Side-chain changes in a minibinder against a DUF523 domain-containing protein

The target is a DUF523 domain-containing protein from Bacillota.

Target sequence: MLSVCSSETNRFCKLPASAAKQPLAGESVTPSRSDREGASIVVSACLADIACRYDGQPKTNAEALRLVREKKAIALCPELMAGFPAPRPPAEIRGGDGFDVLDGGAKVYNKNGEDITDGFLRGAQKLLNFILENGITEVWLKDKSPSCGVTEIYDGSFAGNVVCGCGVTCALLKRNGIKVVEIP

Starting minibinder: MTKEEIKERVLELGKESKLDDLLFFGNQMAFQNYLTKIYNPSKEEIEIGRFIMDVYLDIVSEMIKEWRKEQ

All structures and binding effects described here are computed predictions that experiments would have to confirm.

The first trial, W67I, leaves predicted binding about level with the start. The tryptophan, in the binder's third helix, lies against target A39, K71 and I74. The smaller isoleucine keeps only K71, and the binder shifts, so the large ring appears dispensable in this arrangement. The starting design remains the current lead.

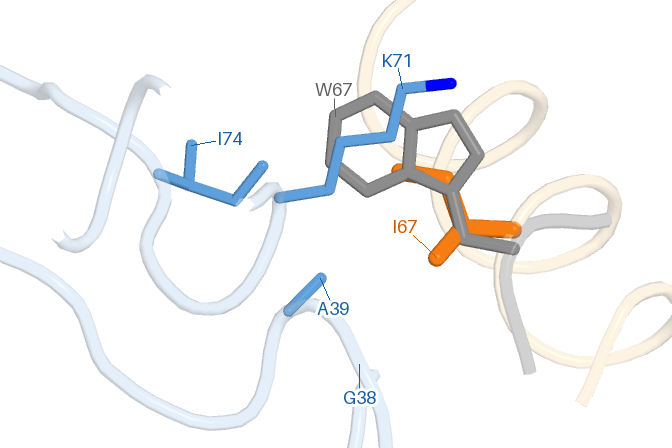
W67I beside target G38, A39, K71 and I74, with the old side chain gray, the new one orange and target residues blue. Each close-up shows one of several predicted models, with close polar atoms joined by dashes; some don't hold up in repeat predictions, and the text doesn't count them.

The second trial pairs D20Y with I64Y and comes out far behind in the prediction. Binder D20 sits in a loop against target R69, while I64, in the third helix, meets target I74, F130 and N134. With both tyrosines, the binder cannot be placed reliably. Crowding at position 64 is plausible, but neither change can be blamed alone, and both are discarded.

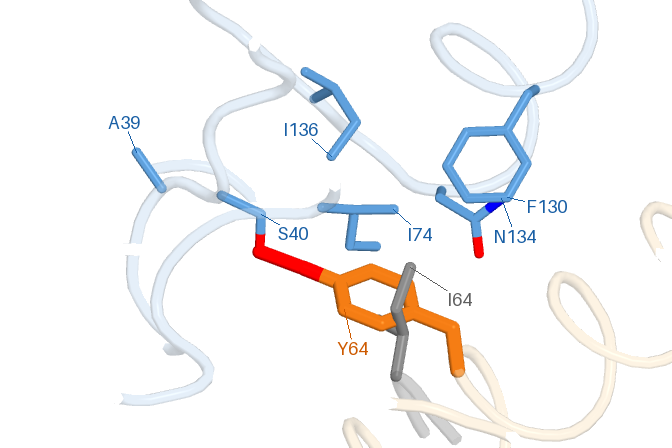
I64Y among target A39, I74, F130, N134 and I136.

Y56M, the third trial, is computed to be roughly neutral and is not kept. The third-helix tyrosine rests on target L76, whereas methionine finds no lasting partner, and binder D20 also leaves target R69. Neither contact seems essential.

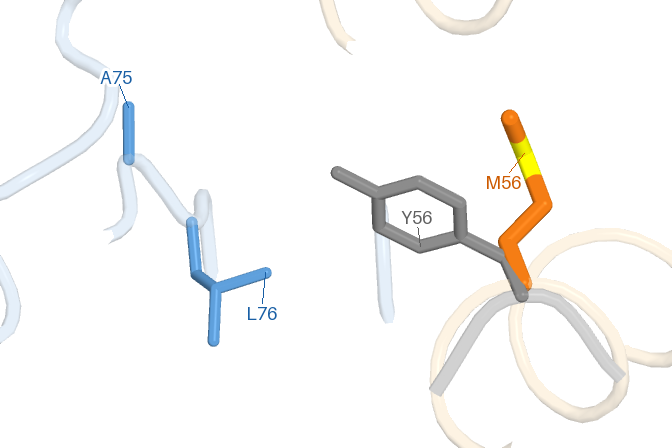
Y56M near target A75 and L76.

In the fourth trial, W67Y is computed to be favorable and becomes the current lead. Tyrosine keeps target K71 but exchanges A39 and I74 for G38. The binder repositions, bringing its D20, L23 and F31 against target K71, I74 and L80, respectively, while its V60 leaves target I74. A smaller aromatic ring may allow a better overall fit, with the benefit spread beyond position 67.

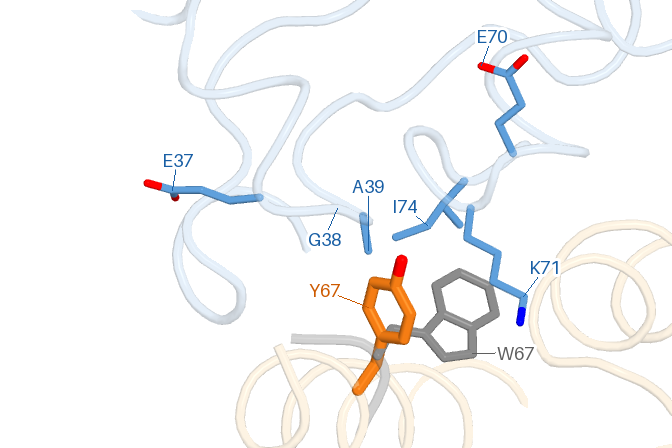
W67Y with target G38, A39, K71 and I74.

The fifth trial, D21N, makes little difference to the prediction and is set aside. Neither aspartate nor its uncharged counterpart holds a contact from this second-helix position. Elsewhere, binder F25 and Q28 reach target L65 and L76, while binder L23 and F31 leave target I74 and L80, an exchange that may balance out.

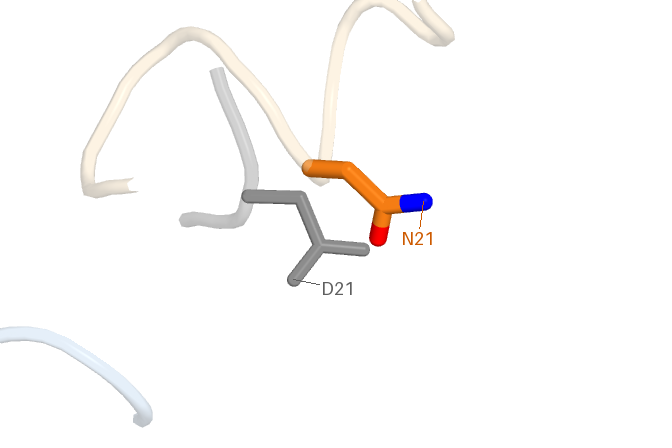
D21N, with no target residue near enough to be drawn.

F24L and I64L, combined in the sixth trial, come out level in the prediction, so the current lead stands. Leucine at second-helix position 24 gives up phenylalanine's contact with target V68, while leucine at 64 preserves those with target A39, I74 and N134, as suits a similarly sized aliphatic group. The binder shifts, and its D20 and F31 lose target K71 and L80.

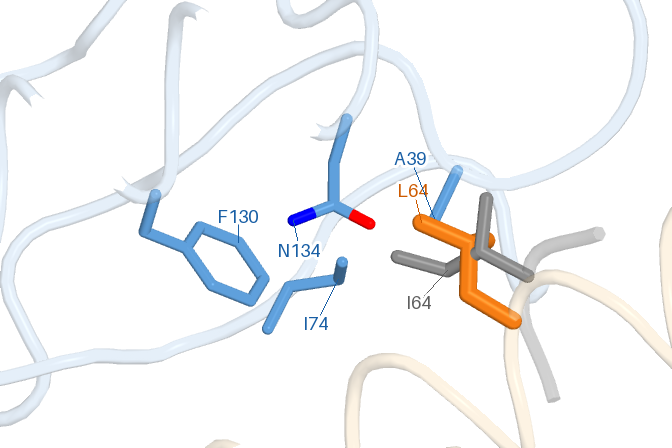
I64L against target A39, I74, F130 and N134.

With R68H, the seventh trial is expected to give a much weaker binder and is rejected. Arginine, late in the third helix, hydrogen bonds to the backbone of target A39 and N134, whereas the histidine variant has no dependable placement. The shorter histidine probably cannot bridge these separate stretches of backbone as a long side chain with several hydrogen-bond donors can.

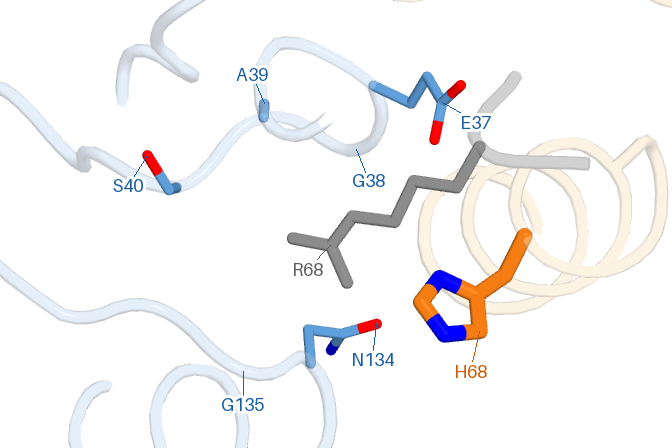
R68H near target G38, A39, N134 and G135.

The eighth trial, D20E, is computed to be unfavorable and is dropped. The loop aspartate touches target K71, but glutamate has no persistent contact; the binder moves and its F31 leaves target L80. Since charge is conserved, length may matter, although the same contacts disappear harmlessly in the sixth trial and so do not explain the result.

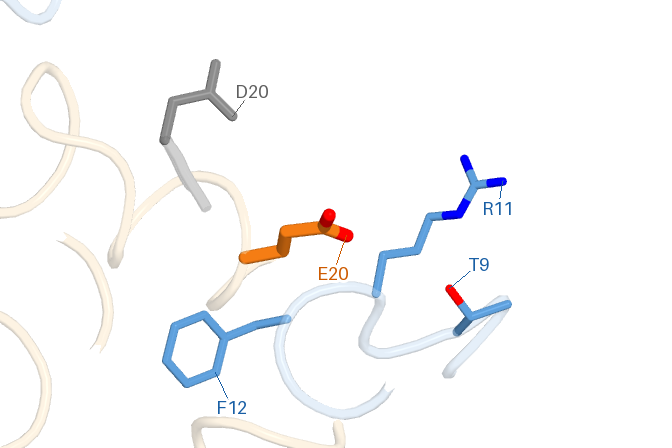
D20E, with the old binder overlaid on the new pose, near target T9, R11 and F12.

Q32D comes out behind in the prediction in the ninth trial and is not retained. Glutamine in the second helix only grazes target A51. Aspartate loses even that, and binder Y39 parts from target P89. A short, charged side chain may be poorly suited to this largely nonpolar neighborhood.

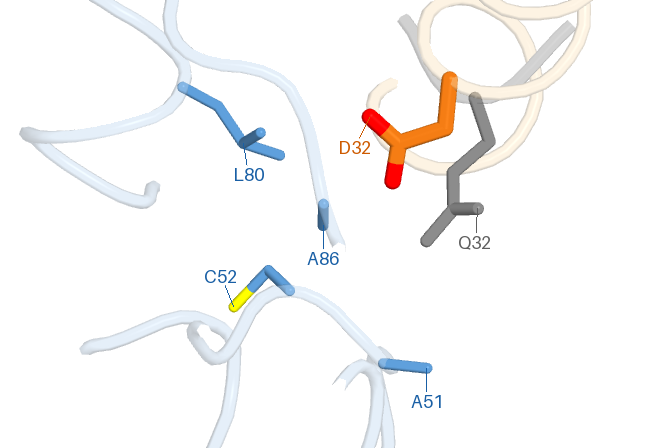
Q32D with target A51, C52, L80 and A86.

The tenth trial, Q32M, is also computed to be unfavorable, so glutamine stays. Methionine reaches target L80 and binder F25 gains target L65, but binder Y39 loses target R88 and P89. Charge alone therefore cannot account for both results at position 32. Glutamine's neutral amide may help position this part of the binder, and added hydrophobic contact is no guarantee of improvement.

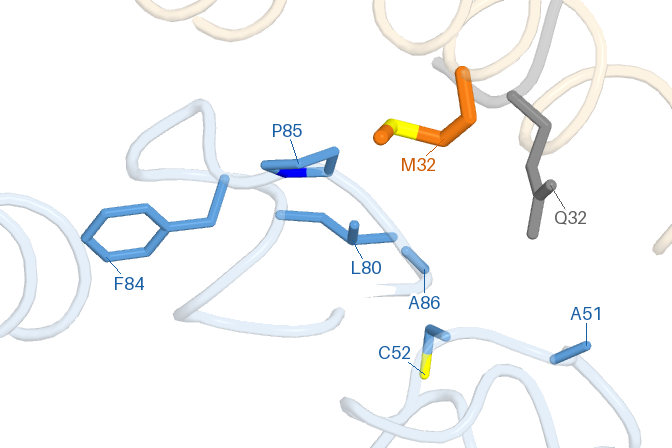
Q32M with target A51, C52, L80, F84 and A86.

G26K, the eleventh trial, comes out far ahead in the prediction and becomes the current lead. Glycine offers the target nothing from this second-helix position, whereas lysine forms a salt bridge with target D49 and lies along I50. Its charged tip and aliphatic stem suit these adjacent acidic and nonpolar residues, and replacing glycine may also steady the helix. As the binder resettles, its L22 gains target I50 and V68 and its F25 gains target A45, while its D20, L23 and F31 release target K71, I74 and L80.

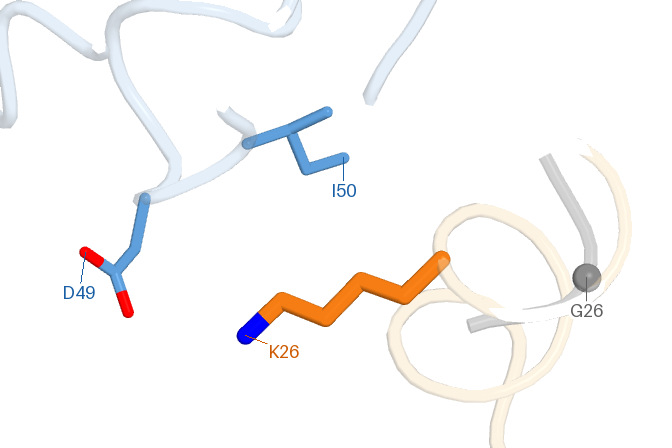
G26K, with the old binder overlaid on the new pose, beside target D49 and I50.

The twelfth trial combines I38Q and Y39D, with no appreciable predicted effect, and neither is kept. In this binder loop, glutamine turns a slight touch on target P85 into fuller contact with P85 and P87. Aspartate merely skims target P89 and N112, where tyrosine covers P87, R88 and P89. Binder M29 gains target I50 and A51, and binder Q32 hydrogen bonds to the backbone of target F84, perhaps offsetting the lost ring.

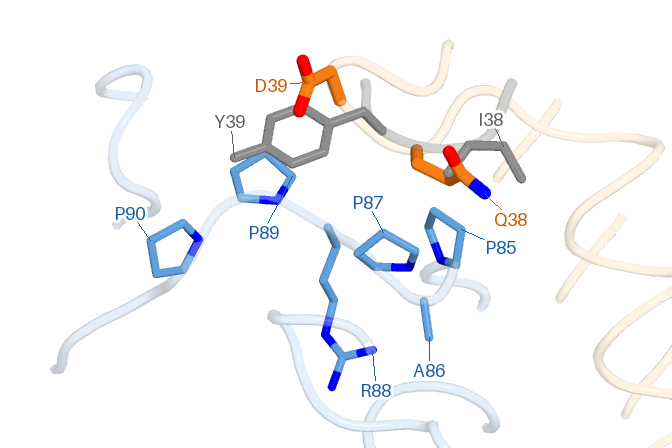
I38Q and Y39D along the target stretch from P85 to P90.

In the thirteenth trial, I38V is computed to be about neutral, leaving the current lead in place. Both branched side chains just brush target P85, so removing a methyl group probably sacrifices little buried surface.

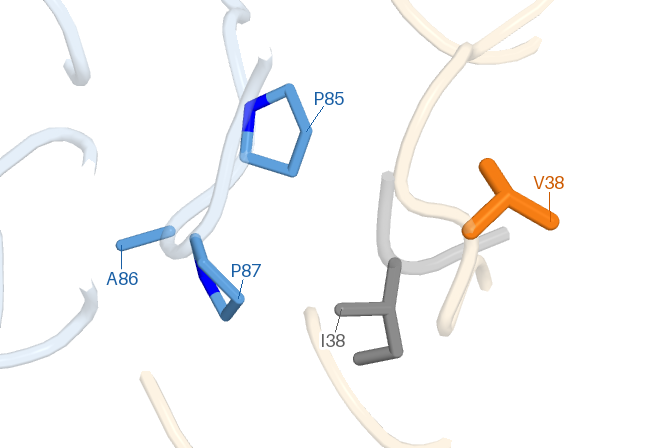
I38V beside target P85, A86 and P87.

The fourteenth trial, N33I, is computed to be strongly unfavorable and is discarded. The second-helix asparagine lightly touches target A86, and isoleucine makes no stable contact. The binder shifts: its L22 trades target I50 for L65, and its F25 trades target A45 and I50 for V68 and I74. The penalty may thus arise from displacing the helix, despite asparagine's small direct role.

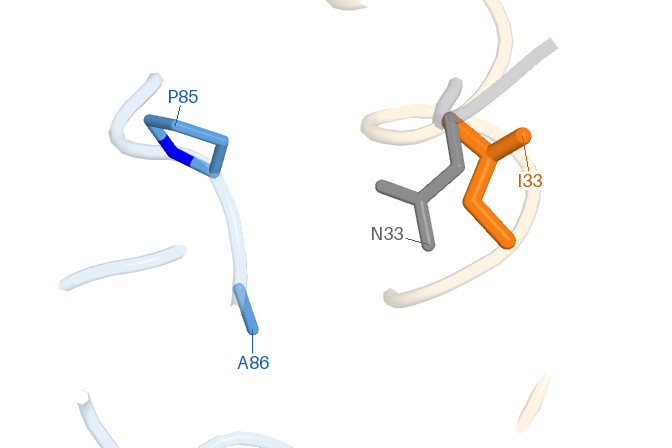
N33I near target P85 and A86.

L57F, in the fifteenth trial, is expected to make a weaker binder and is not adopted. Both side chains reach target L76, M81, K126 and F130 from the third helix, and the only loss is between binder Q71 and target G38. The contacts explain little, though the rigid ring may fit this mostly hydrophobic patch less comfortably than leucine.

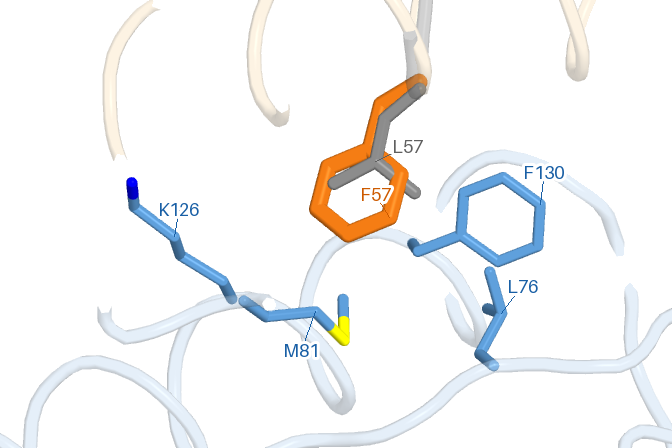
L57F among target L76, M81, K126 and F130.

The sixteenth trial, Y67M, falls far behind in the prediction, and tyrosine is retained. Methionine keeps target K71 but exchanges I74 for G38. Binder F25, L57 and I64 lose target A75, K126 and A39, respectively, and binder R50 comes against the like-charged target R122. Tyrosine may help seat the whole interface, although the neutral W67I result in the starting design argues against a general need for a ring.

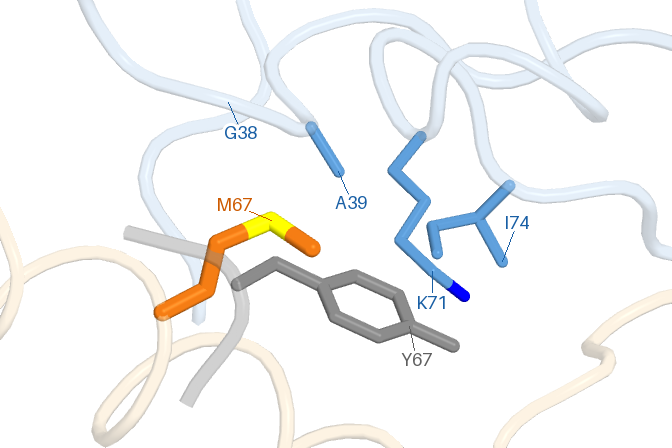
Y67M with target G38, A39, K71 and I74.

Together, D21N and G49R are computed to be favorable in the seventeenth trial, and the pair enters the current lead. Binder D21 by now skims target V68, K71 and A73 through A75; asparagine settles against V68 and I74 and hydrogen bonds to the backbone of A75. A neutral amide is plausibly easier to bury there than a carboxylate. In the third helix, arginine extends glycine's faint contact with target G83 into packing against G83 and P85. Binder L22 gains target A48, and binder E70 forms a salt bridge with target K71, while binder Y39 loses target R88 and P89 and binder I46 loses target F84. Neither change can be credited alone, since the earlier neutral test of D21N precedes the shift that accompanies G26K.

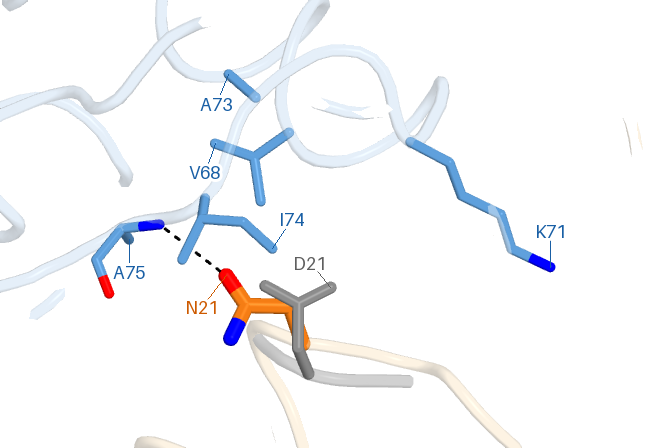
D21N beside target V68, K71, A73, I74 and A75.

The eighteenth trial, L22I with Q71N, comes out about even in the prediction and is not carried forward. Second-helix leucine touches target A48, I50 and V68, whereas isoleucine, branched nearer the backbone, keeps only V68. At the binder's terminus, asparagine loses glutamine's glancing contacts with target G38 and E70. These losses appear tolerable.

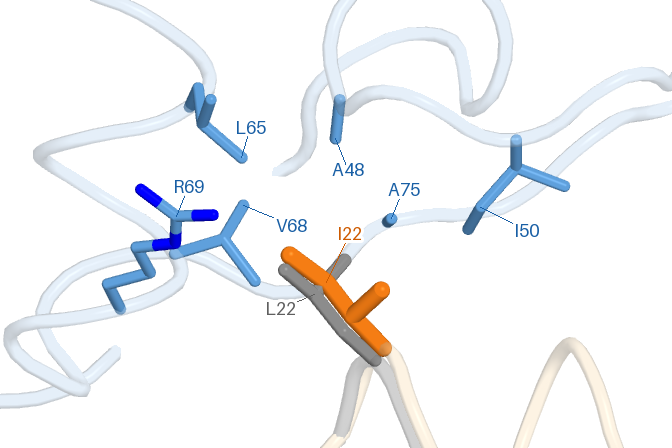
L22I among target A48, I50, L65 and V68.

The best design overall carries D21N, G26K, G49R and W67Y. It is expected to be a far stronger binder than the start, and its interface is predicted with confidence.

Final sequence: MTKEEIKERVLELGKESKLDNLLFFKNQMAFQNYLTKIYNPSKEEIEIRRFIMDVYLDIVSEMIKEYRKEQ

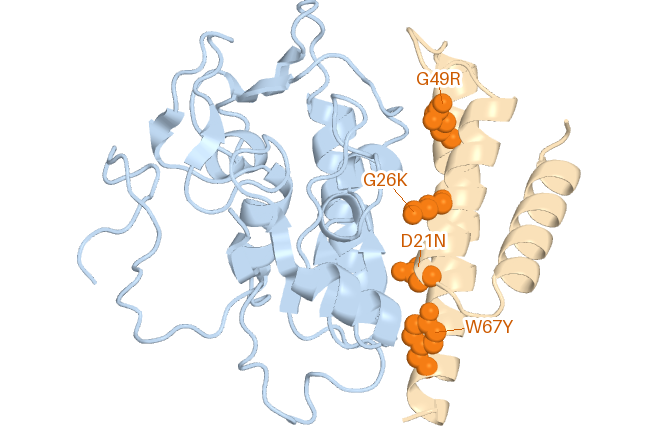
The whole final complex, with the target pale blue, the binder pale orange and the side chains changed by D21N, G26K, G49R and W67Y as orange spheres.

The predictions favor a binder that covers this target's nonpolar surface with two helices. From the second helix, L22, F25 and M29 lie over a patch including target I50, V68, L76 and L80. From the third, M53, L57, V60 and I64 cover target I74, L76, M81 and F130. Leucine is preferred to phenylalanine at 57, and an aliphatic side chain is the safer choice at 64, though that position is only varied alongside others.

Around this core, the predictions favor well-placed polar groups. The clearest cases are lysine at 26 beside target D49 and I50, arginine at 68 reaching the backbone of target A39 and N134, and tyrosine at 67 against target K71 and I74. Asparagine at 21 and arginine at 49 are supported as a pair. Binder R50, D54, S61 and E70 add modelled polar links to target A82, K126, N134 and K71, respectively, but remain untested.

The computed results argue against histidine at 68, methionine at 67, isoleucine at 33, aspartate or methionine at 32, glutamate at 20, and tyrosines at 20 and 64 together. Binder positions 38, 39 and 56 appear more forgiving. Sparse contact does not by itself make a position free to change, since the predictions favor keeping the neutral amides of binder Q32 and N33 even though they hardly reach the target.